The target is a Streptomyces barstar, a member of the family known for inhibiting the ribonuclease barnase. The site spans helices, strands and loops, mixing exposed aromatic rings with polar and charged side chains.

Target sequence: MMKPLHSEIDAWARSFTGKLDYLDFASSRLSLPDWLAVARLFRPSFVEVSGCVLWDRVYEPKNFQAWYTELDGAATAIESVLNRARLWQFIDIDGEEDEKAINALAGDIAFFWRKSLEADFPEKEFEVSIIDIGDGPEVGFIVRRPQEYSPHVSP

Starting minibinder, 92 residues: NERREALIAYSEQFVNALKGAAPDDFKKFQDELIRIMQASDEEFGEKIKGLFLKIREKLKKYGLMTPEEKRIAKRIRKFLKDDYGVEVEDND

Folding the sequences together gives this model.
Amino acid sequence: MMKPLHSEIDAWARSFTGKLDYLDFASSRLSLPDWLAVARLFRPSFVEVSGCVLWDRVYEPKNFQAWYTELDGAATAIESVLNRARLWQFIDIDGEEDEKAINALAGDIAFFWRKSLEADFPEKEFEVSIIDIGDGPEVGFIVRRPQEYSPHVSP
Amino acid sequence: NERREALIAYSEQFVNALKGAAPDDFKKFQDELIRIMQASDEEFGEKIKGLFLKIREKLKKYGLMTPEEKRIAKRIRKFLKDDYGVEVEDND
């Protein structure tokens, strides 16, 4: 059973005598380019570079190389820093209902990202998480790497 | 260290907004940010502030202080104040 999305959608729908829902709400507001932009957030492109899997939006070659150097080529650390969709960058929220709704949105994005990563890289395992450092939700991911360890020889 | 990494990442997003409209400024500020990544913790806050002011001025000149860039700018200013004691006026 789907949870209610937002009281503004319900209020809008009730202002009509018909049975309208969230798709009517969206259709009355969004153009095709709006739909495509939103869809790209939910189902993005990913790239594989120097052993890292990255959200393509955050890959800038020179910035990446700087992080690669700074973090000694540690792929998981690089991924942790770079793979962040920060919802507060794109969406203004106000009040407790919006905070709850944007966290639910983050959960949906994380679900789609995990499925997309699994589909695009079927031989890899991912940890997709929601991070909040005090400013609202961020969706991030890393590749889970099997640990092989030799205590006397390291790289 | 995670907080320092976040501030660098926010600054990268801020610089990246110039890439299309001002590629020479983009390259110059990108190089400056890469140098700042190597700065001591004592120098870091003031160096980020100096770069932030330059980027913001250029973004305003090109009409690129979109709502997204304003949110990033606000976050950079907050980090500078909270983590480094460095004040920057809200002239976004």

Binder helices 1 and 2 meet the target between Glu60 and Glu70, while helix 4 lies along the target's Trp88, Gln89 and nearby loops. Every structure and every change in binding here comes from computation, not measurement. Each mutant is built from, and compared with, the best design so far, called the working design.

What is your call on Y10E/E12Y: keep, cut, or indifferent?

Cut; predicted binding worsens greatly. Binder Tyr10 originally rests against the target's Arg86 and Trp88, and binder Glu12 touches Asn63 and hydrogen-bonds to Trp67. The mutant cannot be placed reliably. Losing the ring at position 10 may be costly, but neither substitution is tested alone.

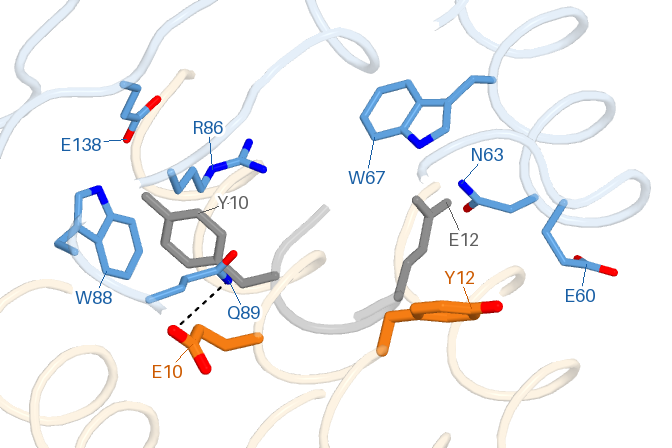
Y10E/E12Y, with old side chains gray, new ones orange, and target residues, including Asn63, Trp67, Arg86 and Trp88, blue. Each close-up shows one of several predicted models, with close polar atoms joined by dashes; only those that persist from model to model count as bonds in the text.

Claim: I72K is predicted to bind better than the working design. Agree or disagree?

Disagree; it is predicted to bind far worse. Binder Ile72 sits against the target's Gln89, and with lysine no convincing complex forms. This spot probably suits a compact hydrophobic group better than a flexible, charged one.

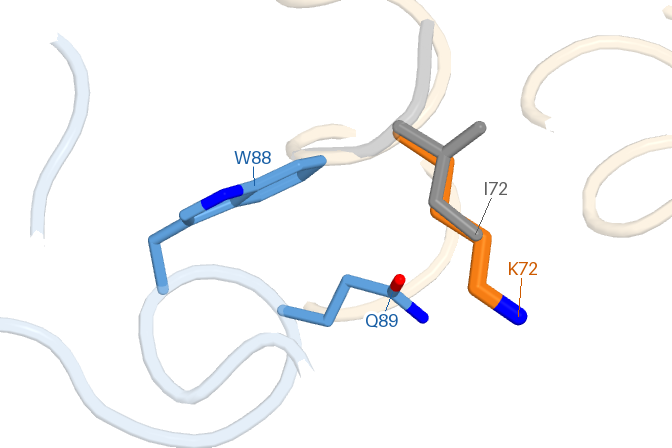
I72K overlaid on the earlier pose, beside target Trp88 and Gln89.

Does F79H gain or lose predicted affinity for the target?

It gains predicted affinity and becomes the working design. Binder Phe79 leans on the target's Ile133, whereas histidine hydrogen-bonds to Asp135. Binder Tyr10 also bonds to Asp135, and binder Lys78 to the target's Gly134 backbone. A polar ring seems to suit this acidic loop, although binder Asn16 loses a hydrogen bond and binder Arg75 a salt bridge.

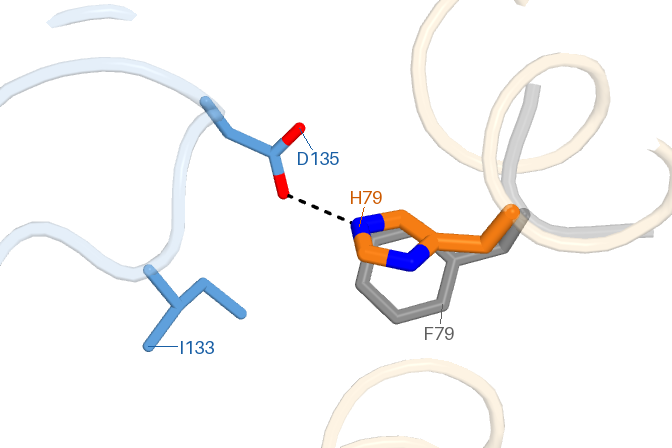
F79H with target Ile133 and Asp135.

Keep, cut, or indifferent: where does E5Y fall?

Indifferent; computed binding is about flat, so Glu5 stays. Binder Glu5 touches the target's Trp67, and tyrosine also reaches Leu71 and hydrogen-bonds to Glu70. Losses elsewhere, including the salt bridges of binder Lys19 and Glu68, may offset that broader contact.

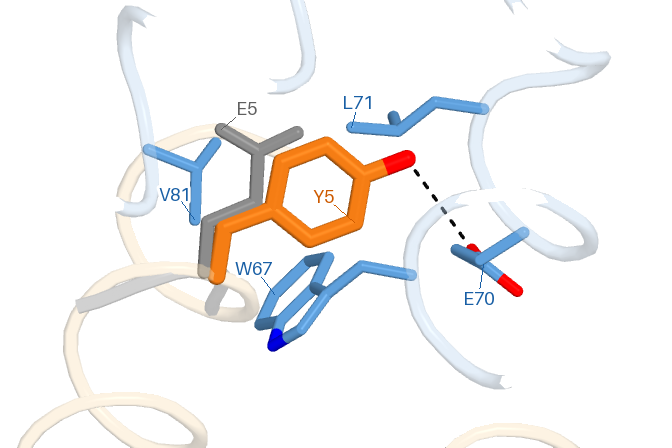
E5Y with target Trp67, Glu70, Leu71 and Val81.

Would you agree that E68N/R71G improves modelled binding?

No; modelled binding is far worse. Binder Glu68 and Arg71 form salt bridges with the target's Arg57 and Asp92, respectively, and both hydrogen-bond to its Gln89. Asparagine and glycine only graze the surface. Lost charge pairing is a plausible cause, and glycine may also loosen helix 4.

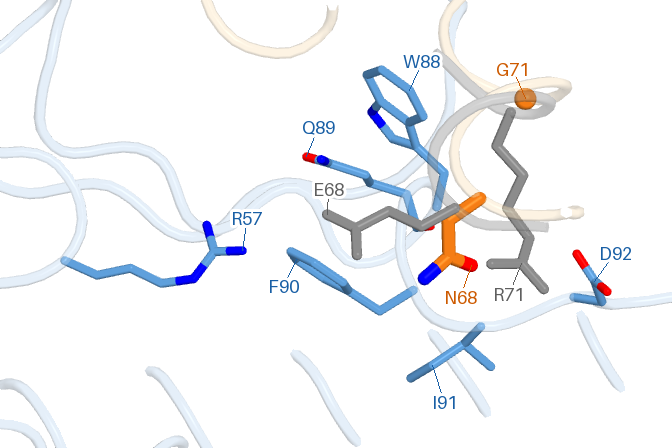
E68N/R71G with target residues including Arg57, Gln89, Phe90 and Asp92.

Is Y10V/R71I expected to gain or lose affinity?

Expected affinity falls sharply, and no dependable pose emerges. Valine cannot reproduce binder Tyr10's hydrogen bond to the target's Asp135, nor isoleucine binder Arg71's salt bridge to Asp92. Both replacements are shorter and nonpolar, and either could be responsible.

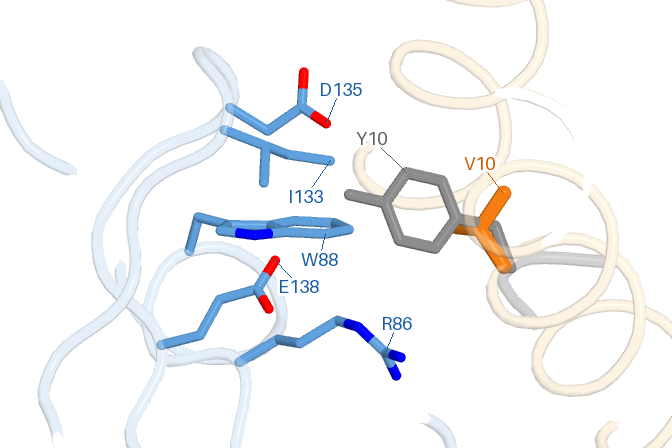
Y10V overlaid on the earlier pose, near target Arg86, Trp88 and Asp135.

How would you call F26N: keep, cut, or indifferent?

Cut; predicted binding worsens. Binder Phe26 lies against the target's Glu60, while asparagine finds no lasting contact. Binder Lys19 also loses its salt bridge to Glu60, suggesting that the ring helps position that glutamate.

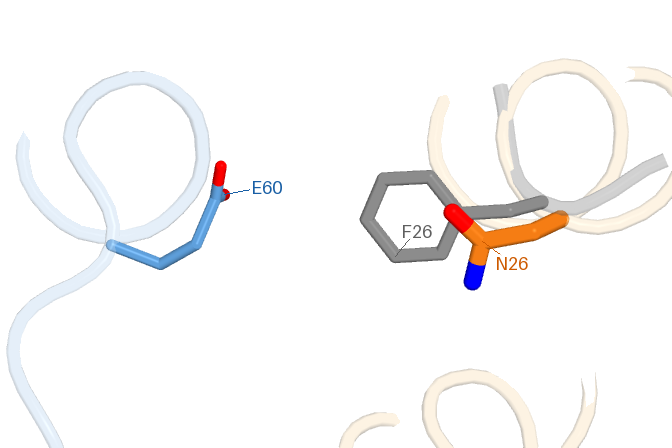
F26N with target Glu60.

Claim: Q30D beats the working design in computed binding. Agree or disagree?

Disagree; computed binding is much weaker. Binder Gln30 hydrogen-bonds to the target's Glu60 and Asn63 and touches its Lys62. Aspartate holds none of these, and binder Glu12 and Lys19 lose contacts too. It is shorter, cannot donate hydrogen bonds, and is probably repelled by Glu60.

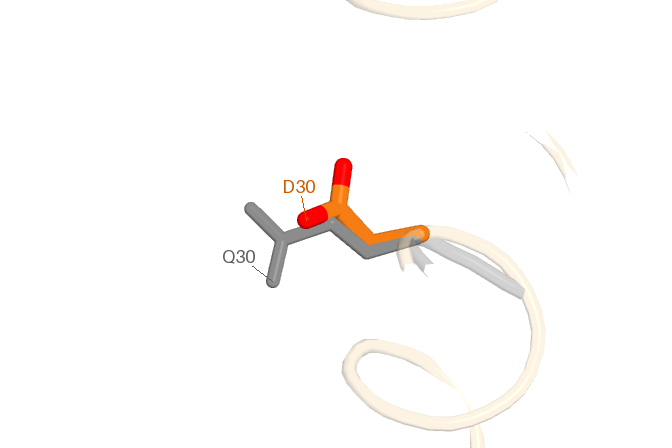
Q30D, with the old binder overlaid on the new pose.

Does predicted affinity rise or fall with R75L/K78F?

Predicted affinity falls steeply. Binder Arg75 and Lys78 hydrogen-bond to the target backbone at Asp135 and Gly134, respectively, and Lys78 pairs with Asp135's charge. The mutant has no trustworthy pose. Hydrophobic replacements plausibly leave this loop short of polar partners, though their separate effects are unknown.

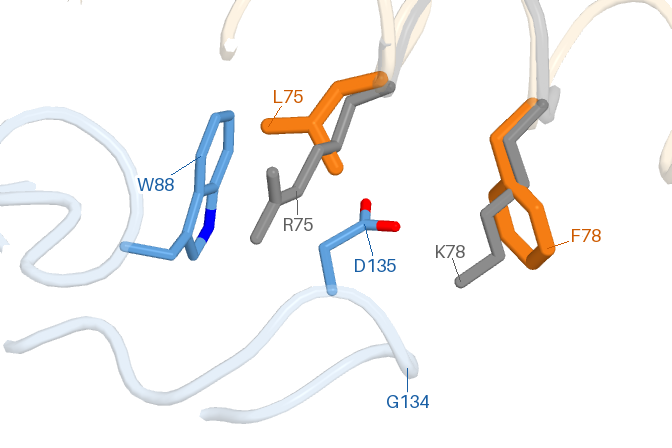
R75L/K78F overlaid on the earlier pose, with target Trp88, Gly134 and Asp135.

What about E5Y/E12F: keep, cut, or indifferent?

Keep; modelled binding improves, and both substitutions join F79H in the working design. Binder Tyr5 extends beyond the target's Trp67 to Glu70, Leu71 and Val81. Binder Phe12 gives up glutamate's hydrogen bond but still contacts the target's Asn63 and Trp67, while binder Gln13 and Asn16 gain hydrogen bonds. Because E5Y alone is neutral, E12F appears to make the difference, at least alongside Tyr5, perhaps by giving Trp67 a less polar neighbour.

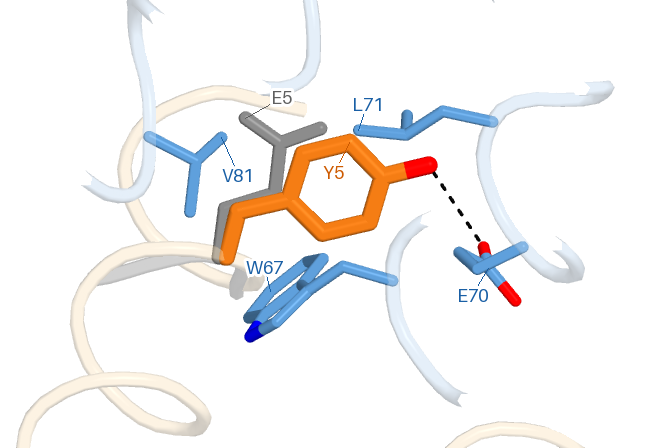
E5Y beside target Trp67, Glu70, Leu71 and Val81.

Do you agree that R75A makes a better predicted binder?

No; predicted binding is about equal, and Arg75 stays. Alanine still touches the target's Trp88 but loses arginine's contact with Asp135, including the backbone hydrogen bond. That bond seems dispensable here, so losing it may not be what hurts R75L/K78F.

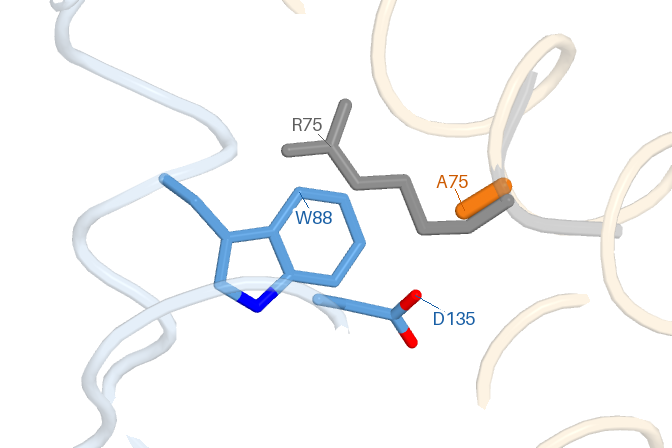
R75A with target Trp88 and Asp135.

Does E68Y/R75A gain or lose computed affinity?

Neither; computed affinity is roughly unchanged, and the working design stands. Binder Glu68 now touches only the target's Phe90, and tyrosine adds Gln89. Binder Ala75 again keeps the target's Trp88 and lets go of Asp135. Since R75A alone is neutral, the added ring apparently contributes little.

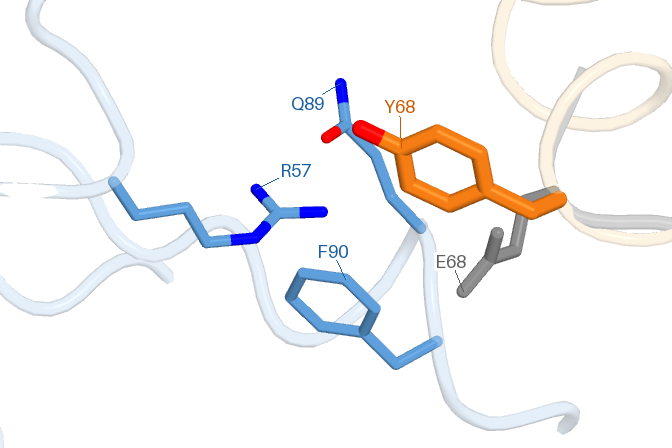
E68Y with target Arg57, Gln89 and Phe90.

Your verdict on F12L/M37W: keep, cut, or indifferent?

Cut; predicted binding is far weaker, with no credible placement on the target. Binder Phe12 and Met37 both touch the target's Trp67, and Met37 also fits against its Ala66 and Glu70. Tryptophan may crowd that helix, leucine may cover it less well, or both.

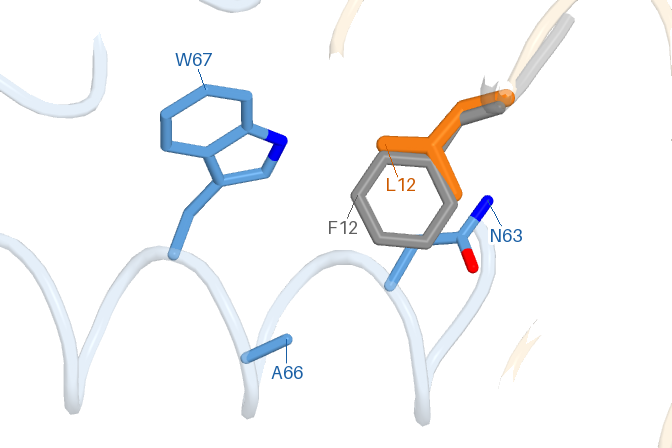
F12L overlaid on the earlier pose, with target Asn63, Ala66 and Trp67.

Claim: I8F/F12W is expected to bind more tightly. Agree or disagree?

Disagree; it is expected to bind worse. Binder Phe8 keeps isoleucine's contact with the target's Trp67 and adds Ala66, but binder Trp12 trades Trp67 for Lys62. Binder Arg3, Asn16 and Lys19 lose polar contacts. Together, the larger side chains may overfill this patch.

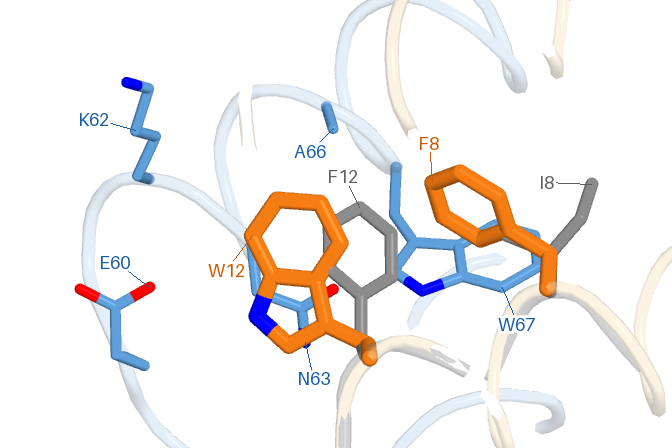
I8F/F12W with target Glu60, Lys62, Asn63, Ala66 and Trp67.

Does I8L/R75A raise or lower modelled affinity?

Neither; modelled affinity stays about level, so the pair is not adopted. Binder Leu8 meets the target's Trp67 as isoleucine does, and binder Ala75 retains contact with Trp88. Position 8 seems to tolerate a similarly sized hydrophobic side chain.

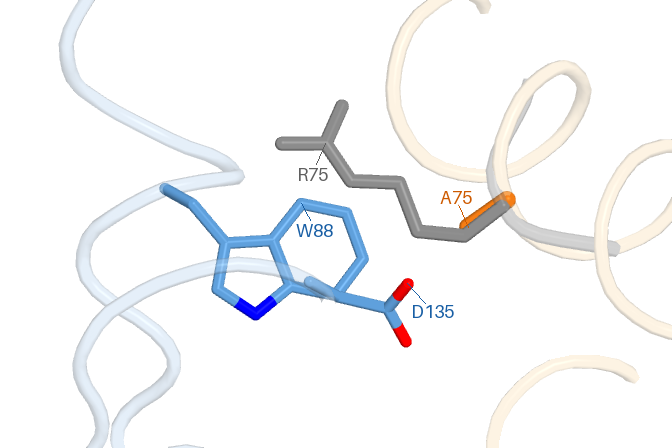
R75A beside target Trp88 and Asp135.

The best design overall carries E5Y/E12F/F79H. It is predicted to bind far better than the start, with a confidently modelled interface.

Final sequence: NERRYALIAYSFQFVNALKGAAPDDFKKFQDELIRIMQASDEEFGEKIKGLFLKIREKLKKYGLMTPEEKRIAKRIRKHLKDDYGVEVEDND

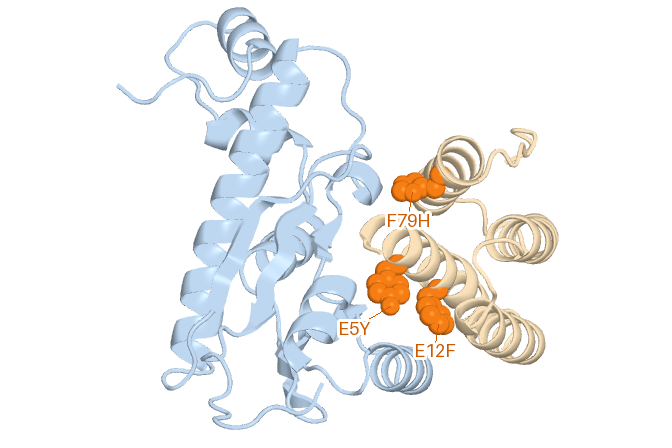
The whole final complex, with the target pale blue, the binder pale orange, and the E5Y/E12F/F79H side chains as orange spheres.

The predictions favor hydrophobic cover around the target's Trp67: binder Tyr5 together with Phe12, isoleucine or leucine at 8, and Met37. Near the target's Glu60, they favor binder Phe26's ring and Gln30's neutral amide. Along the target's Arg86 to Asp92, they favor hydrophobic Ile72 on the binder and, judging only from paired substitutions, aromatic Tyr10 and positive Arg71. The target's Asp135 loop appears to prefer hydrogen-bond donors, namely binder His79 and possibly Lys78.

Binder positions 68 and 75 are more forgiving, accepting tyrosine and alanine, respectively. The predictions disfavor lysine at binder position 72, aspartate at 30, a small polar residue at 26, extra bulk at 8 and 12 together, and stripping helix 4 of its salt bridges to the target.